Q: What chemical problem does this site pose for a binder?

A: The target is a GHKL domain-containing protein from Bacteroidota, possibly a single domain of it. The site is largely helical, with leucine and valine set among lysines and glutamates. A binder has to cover the greasy patches while giving the nearby charges polar partners.

Q: The target sequence is: MALKDVYDFYQRMEDEKVILSFKGEFSAELLTSILHIMESKMIELSIPMQMKKRVFNVLVECFQNLYHHIDISAAEIPMVEAKNAAIVMVKYVDEKILVLTGNYIPRSSTDELKKKLVLVNELDQKELKELYQQRLLHNSVSKKGTAGLGIIDIARKSKNELGYEFIEVDDKYSFFCLSIVIE

The starting binder, a nanobody numbered sequentially along its chain, is: QVQLVESGGGLVQAGGSLRLSCAASGSITRIYSMGWYRQAPGKERELVAAILLRGSIIYADSVKGRFTISRDNAKNTVYLQMNSLKPEDTAVYYCNFSALKKNSSSLYLESYWGKGTPVTVSS

A model of the two together, with the target as the first chain:
């Protein structure tokens, strides 16, 4: 990697209005640090209290979803490389906070996850609450741990349609991108 | 009690067509999804197609353009039109409804499955 690439990345993040970006393995300590950094950033940007609370709630859910999903994926499929790392990006554009996440998932999981994303995007808050409560109550013996993704809770807390993409990486993995708008 | 009854499976030559149907009997409410899954021998069950509460449709990439899902909400019935069938489409096809079950004291989400209908596509 040439040192010029560092400048190119910096310029790209400035152009995209990125206020925080992290790539790596996630932990509870990392989440705590990221929340502290985000609090400072949101104070600098004069973000209203209610919006700050929603950003924190969404970030916590995203991290829990990434942390739990990464652990389940590692146990489910042998890893040749460290495919359990993830990226989190936060942008501030037009008085909106955009939380963007990316992580690897098994290709066999893409269709079921897509079905869940399409479903939550068409449901209203009352229906999302029903699904969230039923998921907690009927903690089924799902053998693959898909119950741990938390997409329903992320949708419920963001109150906006979720953006998503699935990028084919190889014959075993896709890269799942999630975009959450908070306003 | 709710039962799902599939029909329309069978043996067909490559390039041929089949139409699967699945009707729910019994009392269910607010169907969040109706769909078809399939399982070939030695493989995990996979989603083929689903139609959601407000009409959004999902297809597996392997069947896009060849399969068409539709429903009749008045009859609680879902259909799968399978055209241009290939030997790799050979599997047991399962109907699935995800719906809220209502009883006198509670409302809860249930996943209902049919017994499966075999589809064999010969080369």
């Amino acid at each position: 990697m040439a040192l010029k690439d560092v400048y190119d990345f910096y310029q790209r993040m400035e152009d995209e209005k990125v206020i925080l970006s992290f790539k790596g393995e996630f932990s509870a300590e990392l989440l705590t640090s990221i929340l502290h950094i985000m609090e400072s950033k949101m104070i600098e940007l004069s973000i209203p209290m209610q919006m700050k609370k929603r950003v924190f709630n969404v970030l916590v859910e995203c991290f829990q979803n990434l942390y739990h999903h990464i652990d389940i994926s590692a146990a489910e499929i042998p890893m040749v490389e460290a495919k359990n790392a993830a990226i989190v990006m936060v942008k501030y554009v037009d008085e909106k906070i955009l939380v963007l996440t990316g992580n690897y998932i098994p290709r066999s999981s893409t269709d079921e996850l897509k079905k869940k994303l399409v479903l939550v995007n068409e449901l209203d808050q009352k229906e999302l609450k029903e699904l969230y409560q039923q998921r907690l109550l009927h903690n089924s013996v799902s053998k693959k741990g898909t119950a741990g993704l938390g997409i329903i809770d992320i949708a419920r807390k963001s109150k906006n349609e979720l953006g998503y993409e699935f990028i084919e990486v190889d014959d075993k993995y896709s890269f799942f991108c999630l975009s959450i708008v908070i306003e | 009690q709710v039962q799902l009854v599939e029909s329309g499976g069978g043996l067909v030559q490559a390039g041929g067509s089949l139409r699967l149907s699945c009707a729910a009997s019994g009392s269910i409410t607010r169907i969040y999804s109706m769909g078809w899954y399939r399982q070939a021998p030695g493989k995990e069950r996979e989603l083929v197609a689903a139609i959601l509460l407000r009409g959004s449709i999902i297809y597996a990439d392997s069947v896009k353009g060849r399969f068409t899902i539709s429903r009749d909400n008045a009859k609680n019935t879902v259909y799968l039109q399978m055209n241009s069938l290939k030997p790799e489409d050979t599997a047991v096809y399962y109907c699935n409804f995800s719906a809220l079950k209502k009883n006198s004291s509670s409302l809860y989400l249930e996943s209902y499955w049919g017994k499966g209908t075999p589809v064999t596509v010969s080369s």

What do the answers rest on?

A: Every structure and every effect on binding here is computed, not measured. Each variant is compared with the baseline, the best design so far. Among the residues discussed, those numbered up to 110 are the binder's and higher ones are the target's.

Q: What happens with Tyr32Phe in CDR1 and Leu53Tyr in CDR2?

A: The pair is predicted to impair binding severely. In the baseline, Tyr32 lies against target Leu119, Leu123 and Leu131 and hydrogen-bonds to Glu130, while the Leu53 backbone bonds to Glu122. The variant has no reliable pose. The missing hydroxyl or the added bulk at 53 could be responsible.

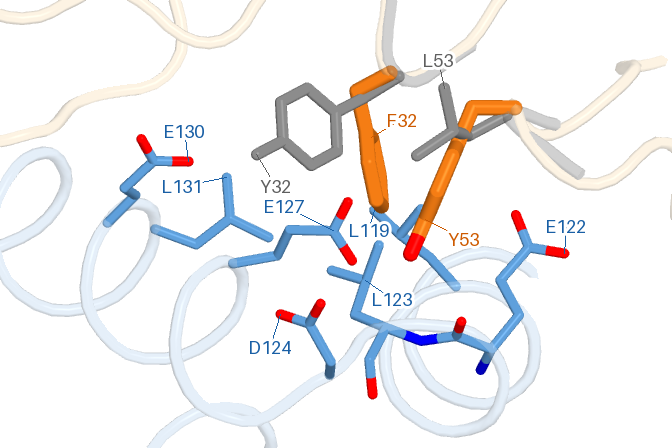
Tyr32Phe and Leu53Tyr are overlaid on the baseline pose near target Leu119, Glu122 and Glu130, with old side chains gray, new ones orange and target residues blue. The close-ups each come from a single predicted structure, whose polar contacts are dashed; the text counts only contacts that most of the models share.

Q: And Ser56Thr, in CDR2?

A: The modelled interaction gets much weaker. Ser56 hydrogen-bonds to target Glu122. Threonine keeps a hydroxyl, yet no convincing complex emerges, so its branched shape may suit this loop poorly.

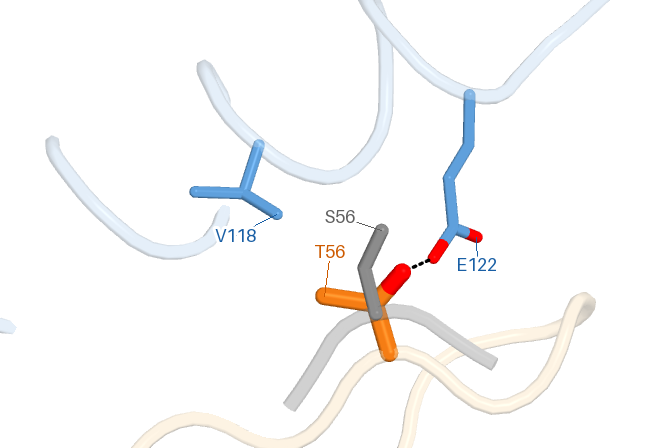
Ser56Thr is shown beside target Val118 and Glu122.

Q: How does Leu53Ile fare?

A: It is predicted to improve binding and becomes the baseline. Ile53 only grazes target Leu119, Glu122, Leu123 and Glu127, and the backbone bond from this position is gone. However, Leu52 now rests against Glu122 and the Ser56 backbone bonds to it. The benefit probably comes from how the loop settles.

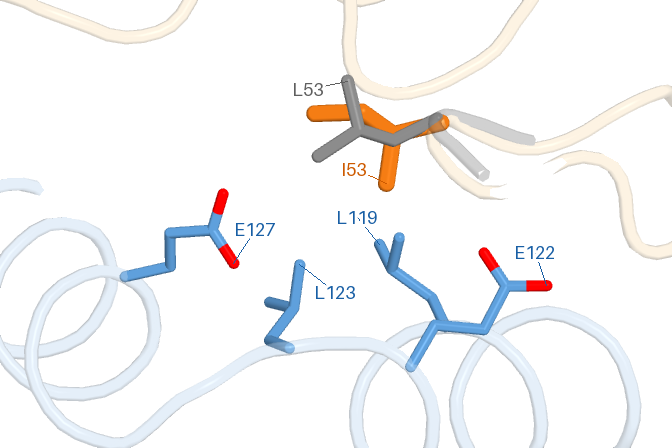
Leu53Ile is shown with target Leu119, Glu122, Leu123 and Glu127.

Q: What does Ser56Gly do?

A: It greatly weakens the modelled interaction. Ser56 holds target Glu122 through both backbone and side chain, and with glycine the binder cannot be placed reliably. In this baseline, the loop may depend on the hydroxyl or tolerate extra flexibility badly.

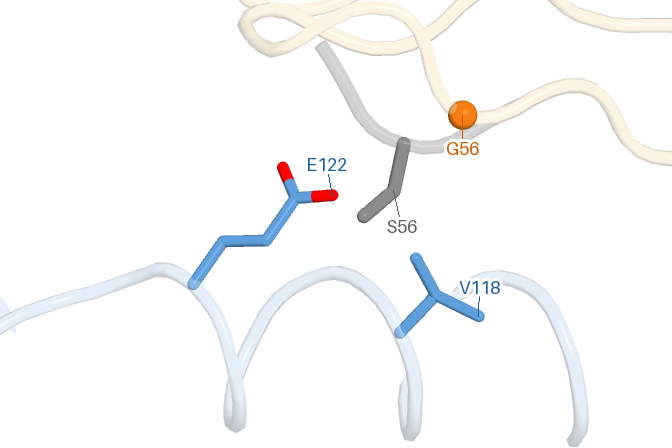
Ser56Gly is shown near target Val118 and Glu122.

Q: What about Leu52Ala with Ser98Glu, in CDR3?

A: The modelled interaction gets stronger, and both are carried forward. Leu52 touched target Lys115, Val118, Leu119 and Glu122, whereas alanine keeps only Leu119. Ser98 had no steady partner, but Glu98 forms a salt bridge with Lys115, despite the nearby like charge of Glu112.

The backbones of Ile53 and Gly55 gain bonds to Glu122, and Asn96 bonds to Lys115, although Ile58 leaves Val118. A smaller residue at 52 may let the loop move closer, but neither mutation can be credited alone.

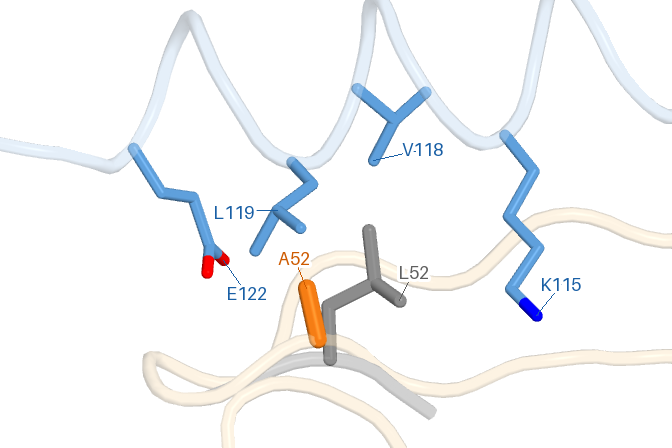
Leu52Ala is shown with target Lys115, Val118, Leu119 and Glu122.

Q: What comes of Tyr108Lys and Leu109Ile in CDR3?

A: They are predicted to impair binding. Tyr108 leans on target His138, which lysine hardly reaches. Ile109 keeps leucine's contact with Leu131 and adds packing and a backbone bond at Gln134, but Tyr32 comes away from Leu119 and Leu131. The lost packing plausibly outweighs the gains.

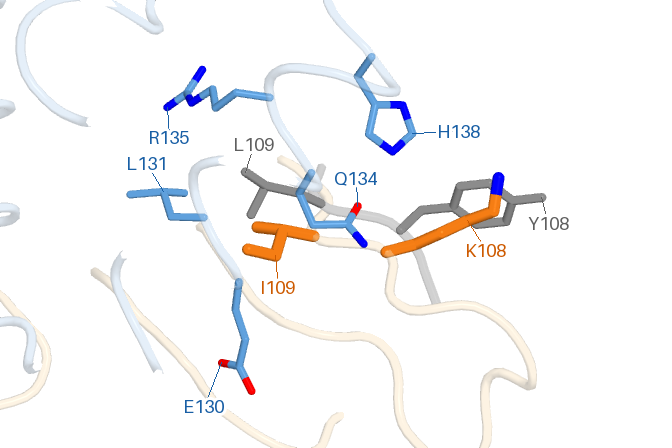
Tyr108Lys and Leu109Ile are shown near target Leu131, Gln134 and His138.

Q: And Ser33Arg in CDR1 with Leu100Ser in CDR3?

A: Predicted binding falls sharply. In the baseline, Ser33 brushes target Lys115 and Leu100 sits against Glu130. The variant gives no trustworthy pose. Arginine could bring unwelcome bulk and positive charge near Lys115, while serine would give up leucine's packing.

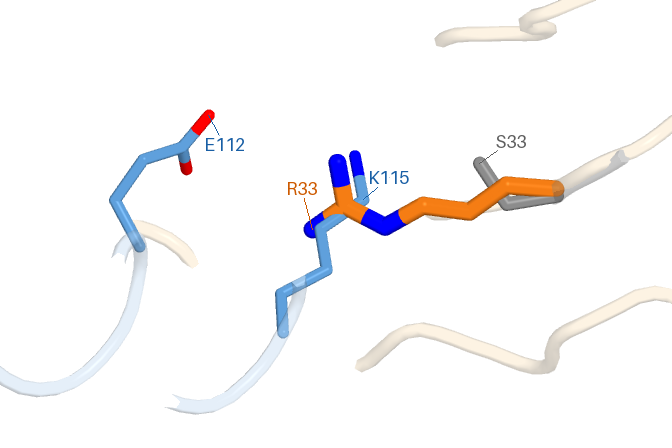
Ser33Arg is overlaid on the baseline pose near target Glu112 and Lys115.

Q: How do Gly55Arg and Leu109Asp fare?

A: The modelled interaction is far weaker, and the binder shifts. The Gly55 backbone bond to target Glu122 gives way to an arginine that pairs with Glu161 and bonds to the Asn121 backbone. Position 109 leaves Leu131, with aspartate touching Leu119 and pairing with Arg135. Meanwhile Tyr32 loses Leu123, Glu130 and Leu131. New salt bridges apparently do not make up for the original fit.

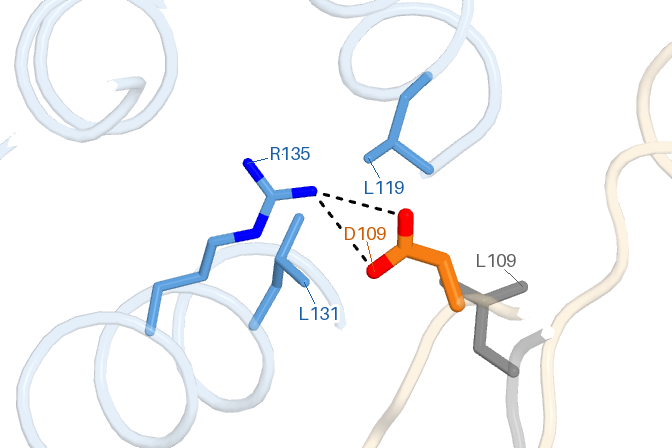
Leu109Asp is shown with target Leu119, Leu131 and Arg135, with the old binder laid onto the new pose.

Q: What about Asn96Ala with Leu109Tyr?

A: This variant is predicted to impair binding greatly. Alanine cannot keep the hydrogen bond from Asn96 to target Lys115. Tyr109 still covers Leu131 and also packs against and bonds to Arg135. The lost lysine partner is the likelier cause, though it is not isolated.

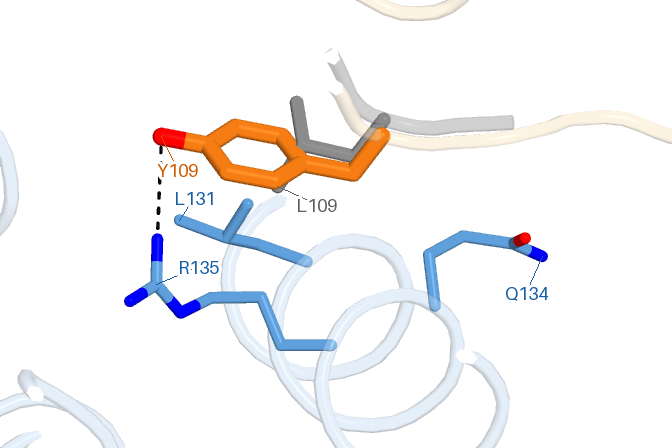
Leu109Tyr is shown with target Leu131, Gln134 and Arg135.

Q: And Ser33Leu with Ser56Arg?

A: The modelled interaction weakens drastically. Leu33 presses on target Lys115, which serine only skimmed, but Arg56 abandons Glu122 for Tyr164. The binder moves, and although Arg54 gains a salt bridge with Glu122, Tyr32 again loses Leu123, Glu130 and Leu131. These larger side chains seem incompatible with the baseline pose, singly or together.

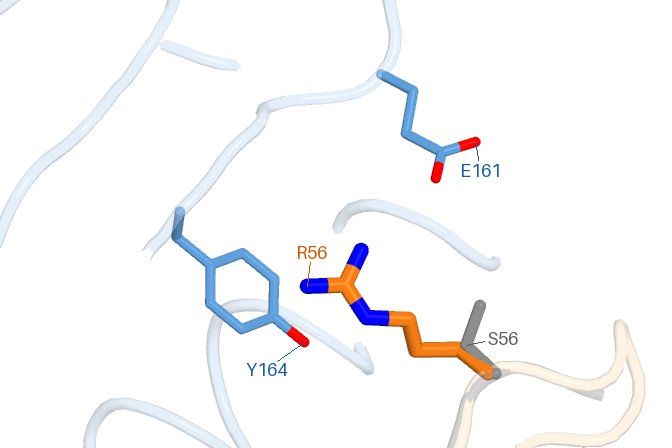
Ser56Arg is shown near target Glu161 and Tyr164, with the old binder laid onto the new pose.

Q: What happens when Tyr32Phe, Gly55Leu and Ile58Val are combined?

A: Binding is predicted to suffer badly. The baseline uses the Tyr32 hydroxyl at target Glu130, the Gly55 backbone at Glu122, and Ile58 against Lys114 and Lys115. With no dependable pose for the variant, the cause stays open, although this is another setback involving the loss of that hydroxyl.

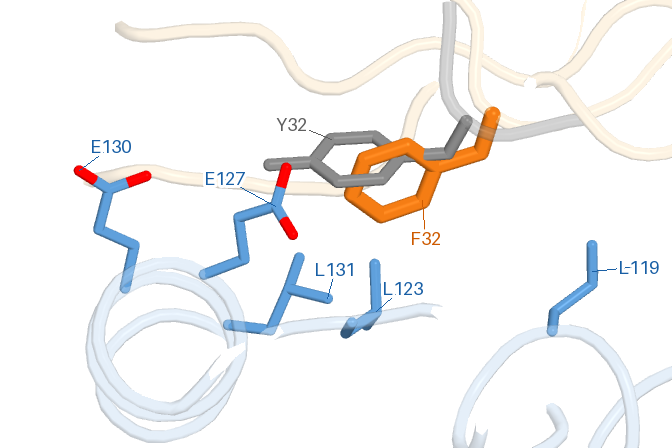
Tyr32Phe is shown with target Leu119, Leu123, Glu130 and Leu131.

Q: What do Arg54Glu and Glu98Tyr do?

A: They make the modelled interaction much weaker. Arg54 grips target Glu122 and forms a salt bridge with Glu127, while Glu98 pairs with Lys115. The mutations remove both charge pairs, and no credible pose results. Glutamate at 54 would probably be repelled by this acidic patch.

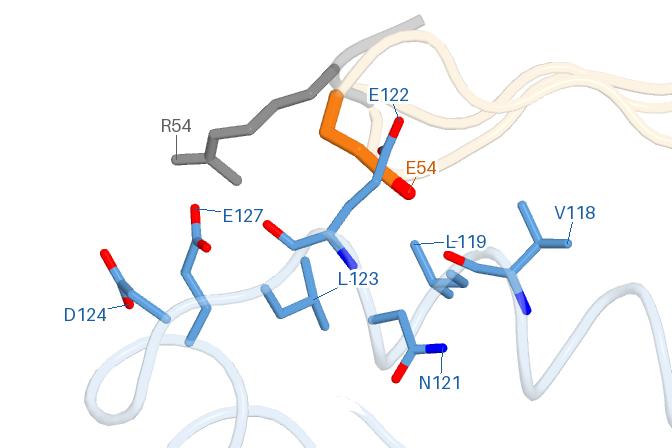
Arg54Glu is overlaid on the baseline pose near target Glu122, Asp124 and Glu127.

Q: And Ile53Asn with Gly55Tyr?

A: A large loss of binding is predicted. Both original residues bond to target Glu122 through their backbones, and the variant's placement is uncertain. Such bonds need no particular side chain, so a change in loop shape is a possible explanation.

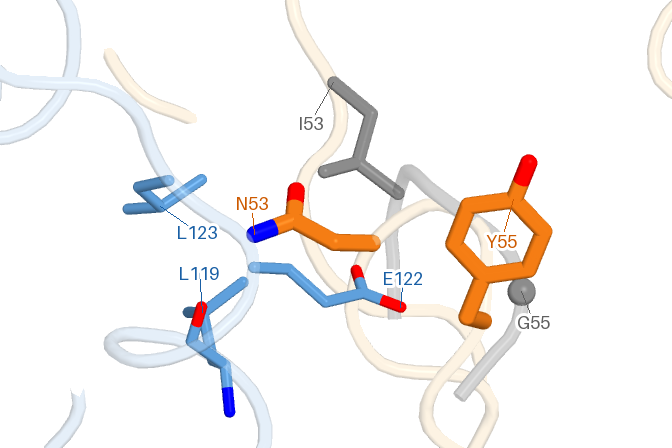
Ile53Asn and Gly55Tyr are overlaid on the baseline pose near target Leu119, Glu122 and Leu123.

Q: How does Ala52Thr compare?

A: Predicted binding is essentially unchanged, so alanine stays. Threonine keeps the contact with target Leu119 and adds a hydrogen bond to Glu122, and Ile58 regains Val118. However, the backbones at 53, 55 and 56 let go of Glu122. Gains and losses appear to cancel.

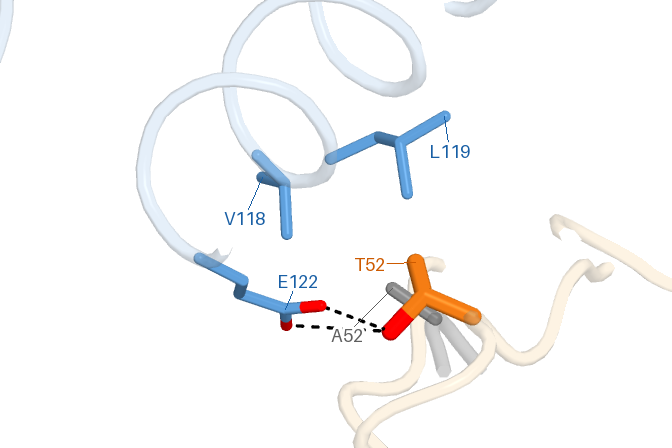
Ala52Thr is shown with target Val118, Leu119 and Glu122.

Q: What about Tyr32Asn and Asn96Trp?

A: They are predicted to impair binding heavily, leaving no well-defined complex. Asparagine is probably too small to replace Tyr32 across the target's leucines and Glu130. Tryptophan, in turn, puts a large ring where Asn96 bonded to Lys115. Either could account for the result.

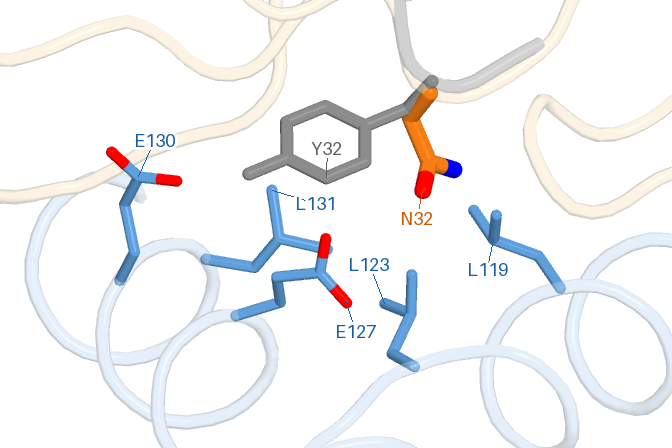
Tyr32Asn is overlaid on the baseline pose near target Leu119, Leu123, Glu130 and Leu131.

Q: And Ser56Gly together with Ile58Val?

A: The modelled interaction strengthens, making this the baseline. Gly56 loses serine's side-chain contacts with target Glu122 but keeps the backbone bond. Val58 retains Lys114 and trades Lys115 for Val118.

Ser56Gly alone was strongly disfavored earlier, when the binder had Leu52, Ile58 and Ser98. Its effect therefore seems to depend on its surroundings, and smaller neighbors may let the backbone hold Glu122 without serine's help.

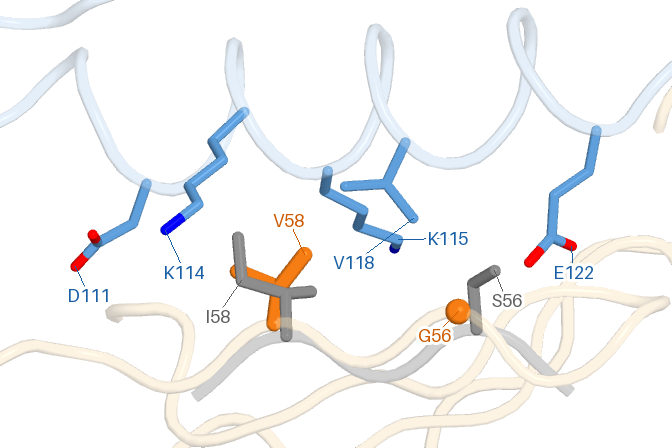
Ser56Gly and Ile58Val are shown with target Lys114, Lys115, Val118 and Glu122.

Q: What comes of Gly55Asp, Ile57Thr and Leu109Tyr?

A: Together they are predicted to improve binding, and all are kept. Positions 55 and 57 only lightly touch target Glu122 and Val118, respectively, before and after. Tyr109 gives up leucine's backbone bond to Gln134 but spreads across Leu131, Gln134, Arg135 and His138. Leu100 also reaches Gln134, while Glu98 loses its salt bridge with Lys115.

The ring's broader coverage is a plausible source of the gain, though it is not isolated. Unlike the earlier Tyr109 variant, this one retains Asn96.

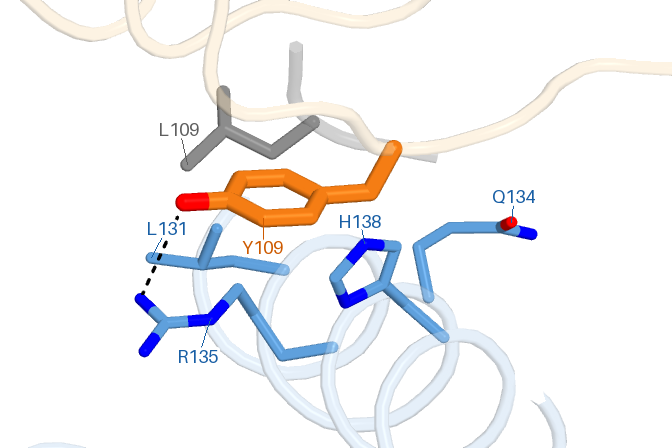
Leu109Tyr is shown with target Leu131, Gln134, Arg135 and His138.

Q: Which design is best overall?

A: That last variant, which has a confidently modelled interface and is predicted to bind far better than the start. It carries Leu52Ala, Leu53Ile, Gly55Asp, Ser56Gly, Ile57Thr, Ile58Val, Ser98Glu and Leu109Tyr.

Its sequence is: QVQLVESGGGLVQAGGSLRLSCAASGSITRIYSMGWYRQAPGKERELVAAIAIRDGTVYADSVKGRFTISRDNAKNTVYLQMNSLKPEDTAVYYCNFEALKKNSSSLYYESYWGKGTPVTVSS

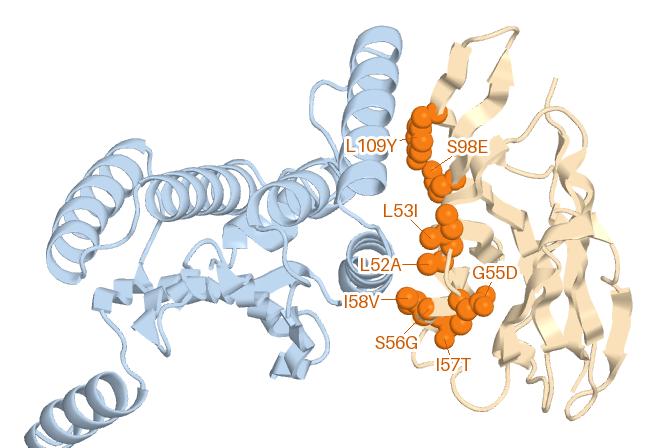
The final complex is shown with the target pale blue, the binder pale orange and side chains that differ from the start as orange spheres.

Q: So what does this target want from a binder?

A: The predictions favor tyrosine at 32, covering target Leu119 and Leu131 while bonding to Glu130, and arginines at 30 and 54 facing the acidic patch around Glu127. Target Lys115 is met by hydrogen bonds from Tyr37 and Asn96 and by packing from Leu47 and Ala50. The Glu98 salt bridge appears dispensable.

In CDR2, they favor backbone bonds to Glu122, with isoleucine at 53, a small residue at 52, and glycine at 56 in the company of valine at 58. In CDR3, Leu100 and an aromatic ring at 109 suit the helix from Glu130 to His138.

They disfavor variants that replace Tyr32 or Asn96, reverse the charge at 54, or add large side chains at 33, 55 or 56, though all that evidence comes from combined mutations. New salt bridges are also best avoided when they come with a shift that pulls Tyr32 off its patch.